# Substitutions in a minibinder against RsbT

The target is the anti-sigma B factor RsbT from Methanosarcinaceae.

Target sequence: MDIGTATHSFFNDPHCGDQYRWWENKDSVTLCMVDGLGHGIEAEKAAKAAICCVSRNLCEPLPRIFEKYDREISHTRGVAMSIVIVDKRNSVLTHAGIGNVSVAIRGRKKINLSSDWGIVGGGYRKLNTNTADLDAGDLVLMWTDGISERLDVSGYDNFPYIGTQELADLILRDHAKETDDATILIYKG

Starting binder sequence: MSKKEELEEEVQDFFFGIEDKLDEMEEIAEEAGEKGKEILKMLKRIKRFFQKMLEKMILAIKLM

Computed backbone of the complex, before any changes:
Amino acid sequence: MDIGTATHSFFNDPHCGDQYRWWENKDSVTLCMVDGLGHGIEAEKAAKAAICCVSRNLCEPLPRIFEKYDREISHTRGVAMSIVIVDKRNSVLTHAGIGNVSVAIRGRKKINLSSDWGIVGGGYRKLNTNTADLDAGDLVLMWTDGISERLDVSGYDNFPYIGTQELADLILRDHAKETDDATILIYKG
Amino acid sequence: MSKKEELEEEVQDFFFGIEDKLDEMEEIAEEAGEKGKEILKMLKRIKRFFQKMLEKMILAIKLM
């Protein structure tokens, strides 16, 4: 398992509204990225609460996790959130997301995974789950809207063989906005 | 339900109505095949813009 991450807070605020975490067991990896509304300490608190909720509920179906967090954090600013589950045995990715936390597969495949509208903790209407097969060497990318949604990684030297951490650092350097929290996570099986 | 919660619900209902109309337009653009590809790119930008506007409006209400 190979994961690279890079993050940058709004104008170097010591509190970042973007939070992420992964959990691994023998058969699966769960990846979560959360963008708390706004910036600063209150956005950070909302995003960290989402991470804690996911951590406590890893065995639940994705819709249940989102429902539990939506109820649990209705008193906070709310968040945009994407969760990805990689089944390592079958090389299948499952994704669900609310708001503008982007998820894509790059390498042999080029797939963008769609999120639904709304705010977790502020209300959403529906949550679709989507699956995709992963080929050997495919990268899974997750990023917040502080990084350009027109992100094109095919031009980076040595792509797709470049290391995940090096690629994450380059993406942050080249595509992050100082006027927003900005975060990228890259997973390679 | 508080006045803030009522206003948040009204804003979300408004934006969900917009989402429905944009989804209808997206279906039409998909039916157009190759000729609809540029429109689909524009619709994706518009949908992401409105999601961000929703987030900003909800935040503003929460800070009232």

All structures and binding changes described here are computed predictions, not measurements.

Step 1. With Q12→T, K47→W, Q51→Y and K62→H, the binder likely ranks far below the baseline, which is the starting design. The original Q12, Q51 and K62 hydrogen-bond to the target backbone at G122, G118 and T76, respectively, while K47 lies against target W117. The variant cannot be placed reliably, so disruption of those bonds is only a plausible explanation.

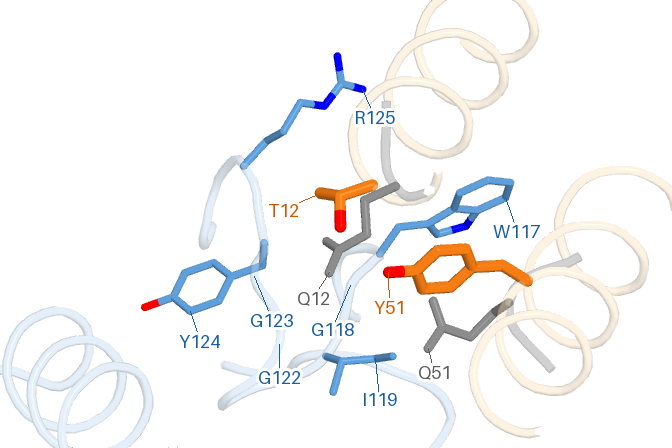
Q51→Y and Q12→T overlaid on the baseline pose near target W117, G118 and G122, with old side chains gray, new ones orange and target residues blue. Only one of the repeated predictions is pictured each time, with dashes for its possible hydrogen bonds; some don't hold up in repeat predictions, and the text doesn't count them.

Step 2. According to the prediction, the variant with F16→D and R45→Y binds far worse than the baseline. F16, on helix 1, nestles against target W117, Y124 and R125, and R45, on helix 2, sits near the like charge of target R150. No dependable pose emerges. I suspect the loss of aromatic packing, though the tyrosine may share the blame.

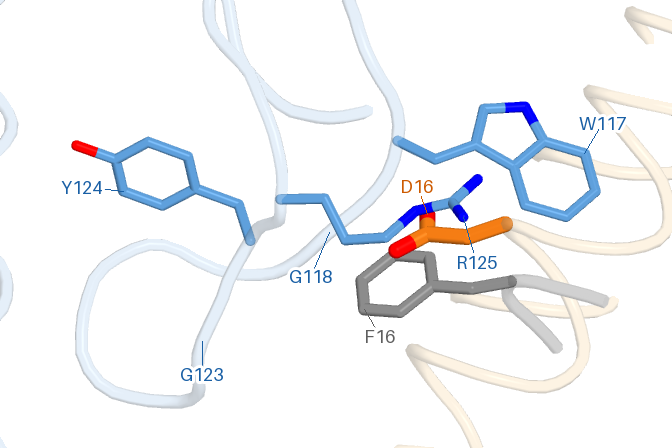
F16→D overlaid on the baseline pose beside target W117, Y124 and R125.

Step 3. For predicted binding, the combination of Q12→T, F16→D, K52→M and E55→R is strongly detrimental. It again removes the F16 ring, along with the lysine that pairs with target D145 and the glutamine that bonds to target G122. Arginine at 55 might ease repulsion from target D145, but the variant's position is too uncertain to tell.

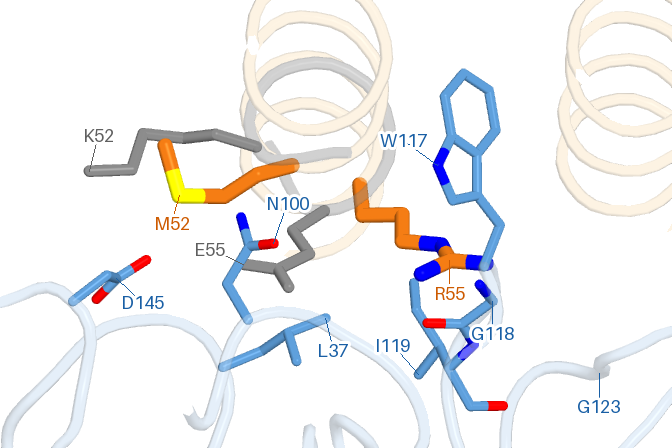
E55→R and K52→M overlaid on the baseline pose near target L37, I119 and D145.

Step 4. Introduced together, F16→D, F50→V and K52→E are predicted to impair binding. D16 forms a salt bridge with target R125 but gives up the packing against W117 and Y124, while V50 still touches target W117. At 52, attraction to target D145 becomes repulsion. The new ion pair apparently cannot cover these losses.

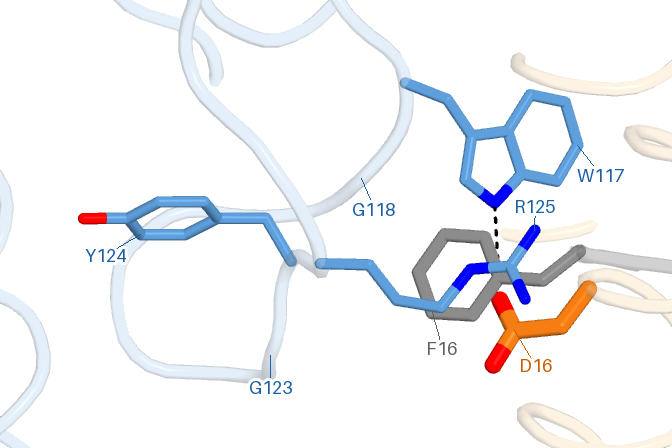
F16→D among target W117, Y124 and R125.

Step 5. With L22→V, L59→D and K62→A, the binder likely ranks below the baseline. V22 stays in contact with target W117. Near the end of helix 2, D59 swaps packing against target R77 for a salt bridge, and A62 loses the bond to the target's T76 backbone and only grazes R77. Charge pairing may be a poor replacement for those contacts.

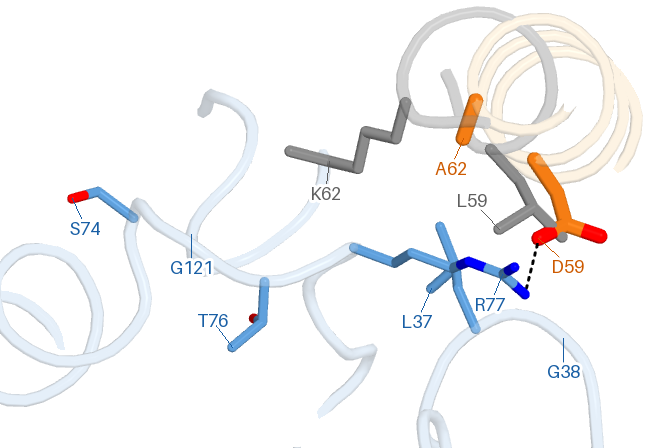
L59→D and K62→A near target T76 and R77.

Step 6. The variant with E19→Q and E55→L is predicted to bind about as well as the baseline, which stays in place. L55 removes an acid from beside target D145 and rests against N100 and I119. However, Q19 loses the salt bridge to target R125, and the hydrogen bonds of binder R48 and Q51 are lost or shifted. Gains and losses may simply cancel.

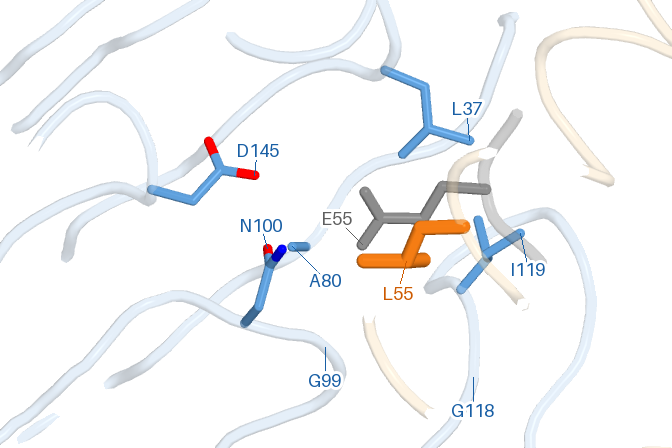
E55→L near target L37, N100, I119 and D145.

Step 7. For modelled binding, L22→V with I58→W is beneficial, and the pair enters the baseline. Where I58 touches target I119, the broader tryptophan reaches G122 as well; position 22 keeps its contact with target W117. The added coverage is the likelier source of the gain, though it is not isolated. It comes despite several lost contacts, including the bridge from binder E19 to target R125.

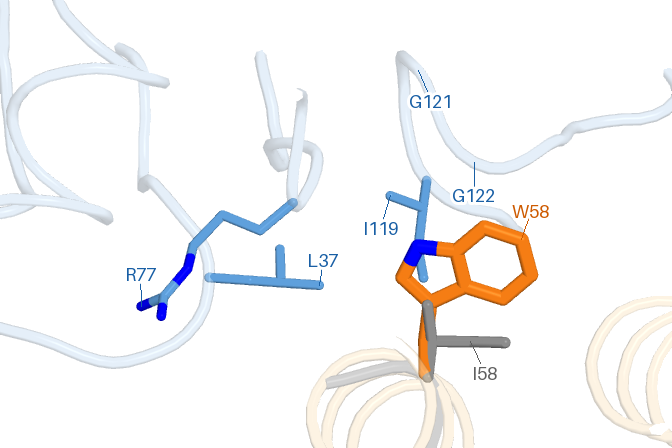
I58→W beside target I119 and G122.

Step 8. In this binder, E19→K and R45→K are expected to impair binding. K19 still leans on target W117, and K45 makes no lasting contact where arginine sat near target R150. Binder D23 also loses its salt bridge to target K126. A positive charge at 19 probably suits the target's basic R125 and K126 poorly.

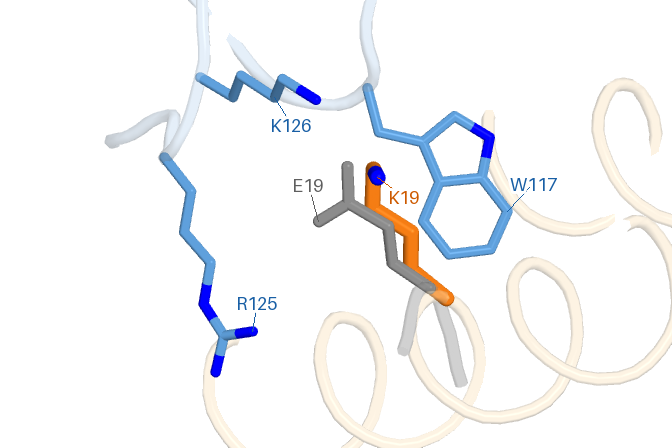
E19→K near target W117, R125 and K126.

Step 9. With R45→E, R48→Y, W58→L and L59→H, the binder likely falls far below the baseline. E45 gains a salt bridge to target R150, and H59 stays against target R77. Y48 contacts target N100, D145 and E149 but cannot keep arginine's ion pair with E149, and L58 no longer reaches target G122. Those two losses may outweigh the new contacts.

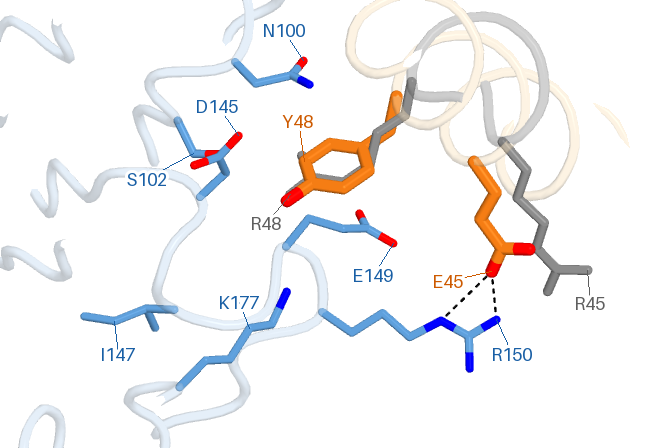
R48→Y and R45→E near target N100, E149 and R150.

Step 10. According to the prediction, the variant with E19→V, R48→Y, Q51→L and W58→Q binds far worse than the baseline. It has no trustworthy pose, so we know only what is removed. That includes the arginine paired with target E149, the amide bonded to target G118 and the ring covering target I119 and G122.

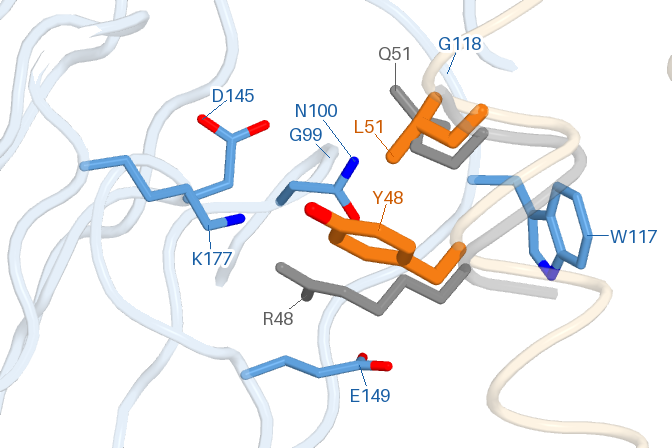
Q51→L and R48→Y overlaid on the baseline pose near target N100, G118 and E149.

Step 11. For predicted binding, F14→Y, L54→H and E55→A are jointly beneficial, and all three are carried forward. H54 keeps leucine's packing against target I119 and adds a hydrogen bond to W117. A55 still touches target L37 without placing an acid near D145. Position 14 makes no lasting contact either way, though binder F15 and Q51 gain packing against target W117. Both the new bond and the relieved repulsion could contribute.

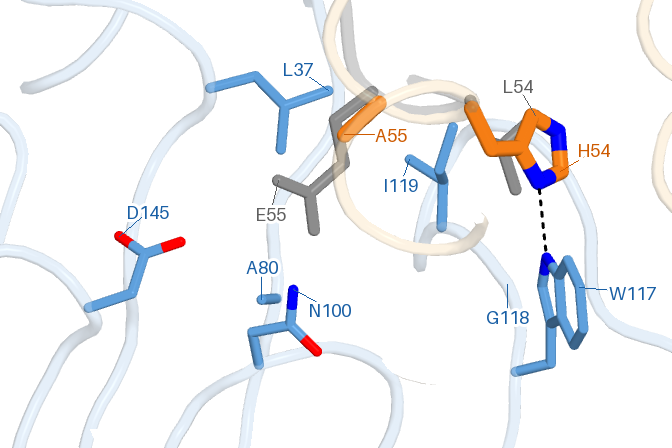
E55→A and L54→H near target L37, W117, I119 and D145.

Step 12. When introduced together, Q12→N, K41→R, F50→M and H54→L weaken computed binding. N12 keeps the bond to target G122, M50 remains against target W117, and position 41 stays out of the interface. The clearest change is at target W117, which loses its bond to position 54 and its packing with binder F15 and Q51. That points to the restored leucine without proving it responsible.

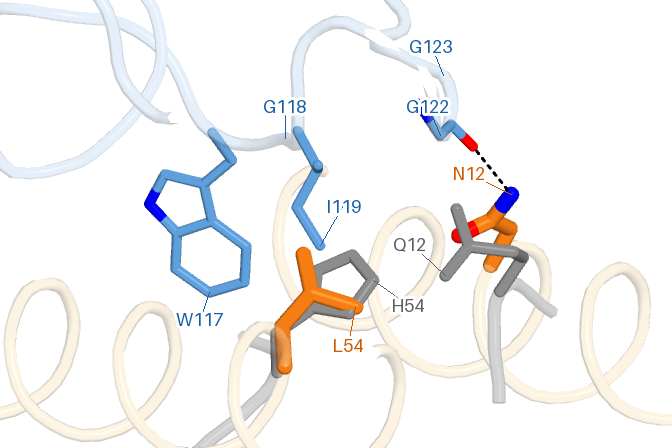
H54→L and Q12→N near target W117, I119 and G122.

Step 13. With K44→S, F50→Y, A55→F and W58→L, the binder likely ranks far below the baseline. S44 gives up only glancing contacts, and Y50 stays against target W117. F55 reaches beyond target L37 to A80 and I119, but L58 loses target G122 and binder H54 loses its hydrogen bond. Extra bulk at 55 does not seem to replace the tryptophan.

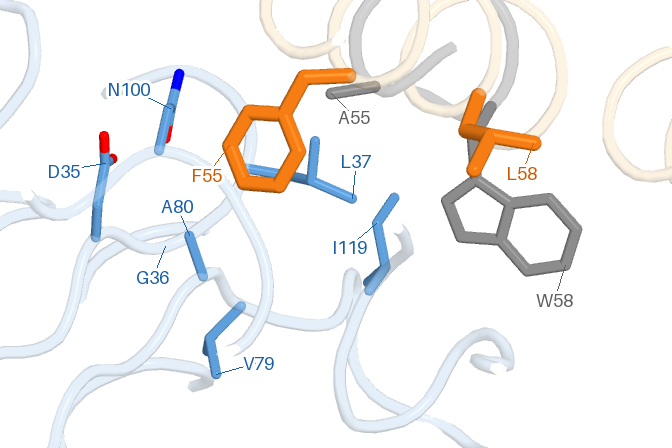
A55→F and W58→L near target L37, A80 and I119.

Step 14. The variant with K44→Q and K47→Y is predicted to bind worse than the baseline. Y47 lies against target W117, as lysine does, and adds a hydrogen bond to its backbone. Q44 loses only faint contacts with target N112 and E149. The contacts do not explain the decline, although removing two positive charges might matter.

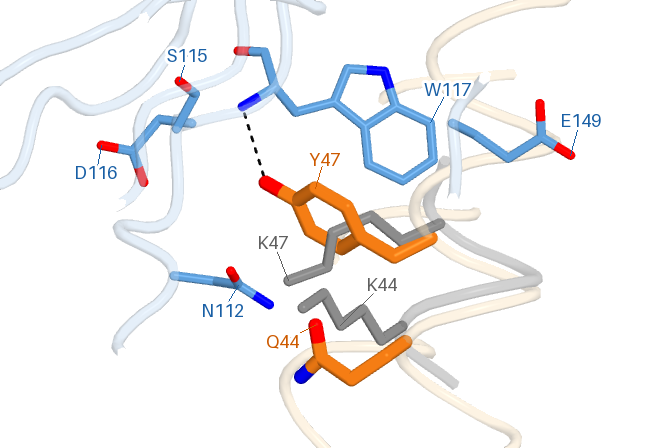
K47→Y and K44→Q near target N112, W117 and E149.

Step 15. For modelled binding, the set Q12→N, V22→I, E27→K and H54→M is strongly detrimental. N12 keeps its backbone bond, I22 gains contact with target W117, and position 27 has no steady partner. M54 touches target G118 but loses histidine's contacts with W117 and I119, while binder F16, Q51 and L59 each shed a packing contact. The fit seems to loosen across both helices.

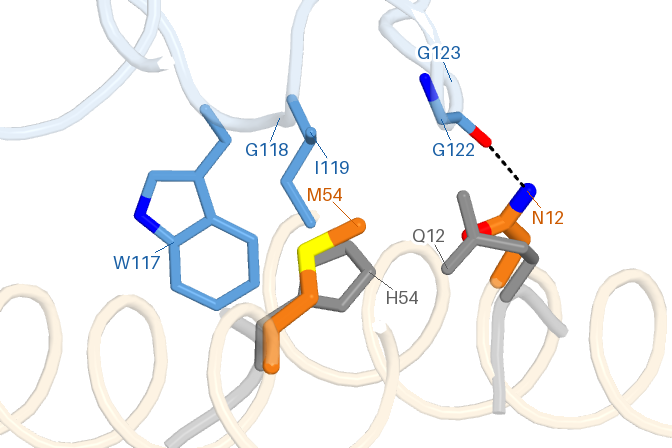
H54→M and Q12→N near target W117, G118 and G122.

Step 16. Introduced into this binder, E26→N, I46→E, F50→Q and K52→R improve predicted binding and join the baseline. R52 makes a salt bridge to target D145 that lysine no longer forms, Q50 stays against target W117, and positions 26 and 46 have no steady partners. Binder E19 regains its bridge to target R125, and binder K47 bonds to the target's S115 backbone. These polar gains may explain the result. Binder H54 loses its hydrogen bond, so that bond appears dispensable.

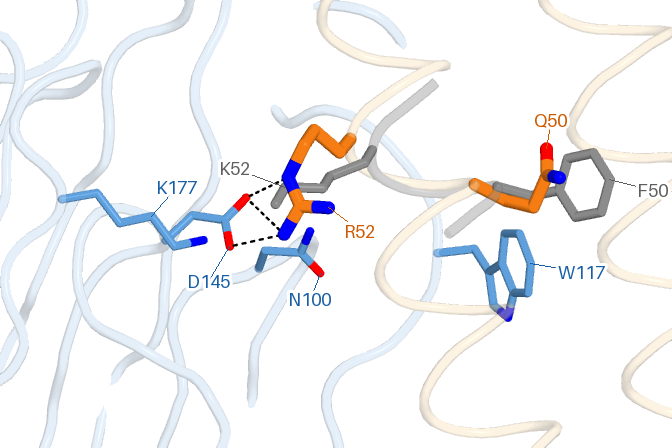
K52→R and F50→Q near target W117, D145 and K177.

Step 17. With Q51→K, R52→T and K62→H, the binder likely drops far below the baseline. Q51 bonds to the target's G118 backbone and R52 pairs with target D145, whereas K62 by now only brushes target T76. The first two substitutions are therefore the natural suspects, but there is no reliable pose to inspect.

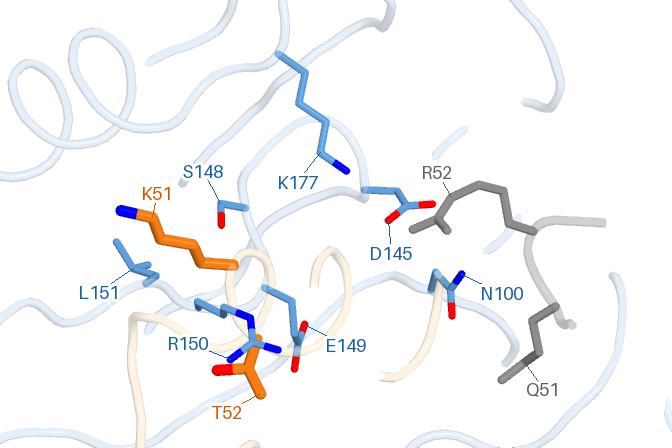
Q51→K and R52→T overlaid on the baseline pose near target N100, D145 and K177.

Step 18. According to the prediction, the variant with E19→Y, K47→L and R48→N binds far worse than the baseline. Y19 and L47 still touch target W117 but lose their respective links to target R125 and S115. N48 scarcely reaches target N100 and E149, where arginine bonds to N100 and S102 and pairs with E149. Binder I18 and V22 also lose target W117, so both polar anchoring and packing probably suffer.

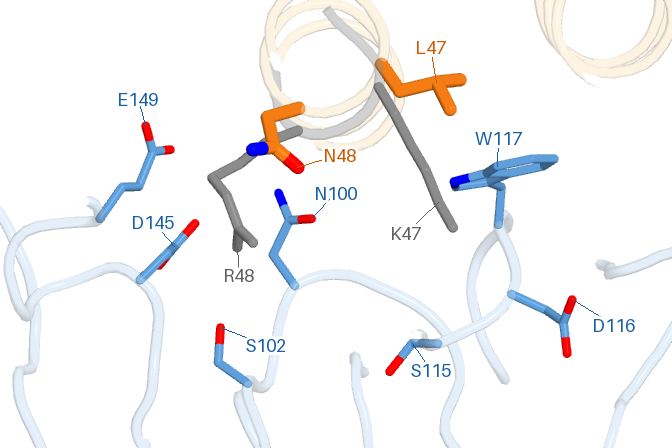
R48→N and K47→L near target N100, S115, W117 and E149.

The best design is the one from step 16, predicted to bind far better than the start. It carries F14→Y, L22→V, E26→N, I46→E, F50→Q, K52→R, L54→H, E55→A and I58→W.

Final sequence: MSKKEELEEEVQDYFFGIEDKVDEMNEIAEEAGEKGKEILKMLKREKRFQQRMHAKMWLAIKLM

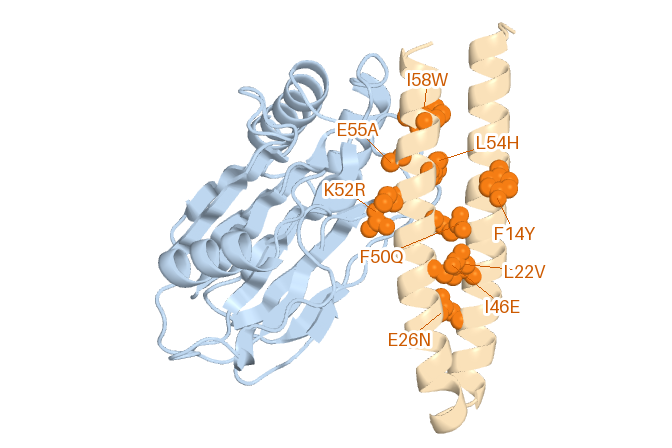
The final complex, with the target pale blue, the binder pale orange and side chains that differ from the start as orange spheres.

The predictions favor a binder that grips the target loop around W117 with both helices. Binder F16, I18, E19, V22, K47, Q50 and Q51 surround that tryptophan, so long polar side chains can supply packing alongside hydrophobic ones. The favored rings are phenylalanine at 16, histidine at 54 against target I119, and tryptophan at 58 across target I119 and G122, with a small, uncharged alanine at 55 beside target L37.

Around this core, they favor glutamines at 12 and 51 to bond with the target backbone, acids at 19, 20 and 23 facing target R125 and K126, and arginines at 48 and 52 reaching target E149 and D145. They argue against an acid at 16 or 52, lysine at 19, a smaller residue at 58, and replacing K47, R48, Q51 or H54. Because every step combines substitutions, these preferences are inferences, but repeatedly a new salt bridge or hydrogen bond fails to improve predicted binding when established contacts are given up with it.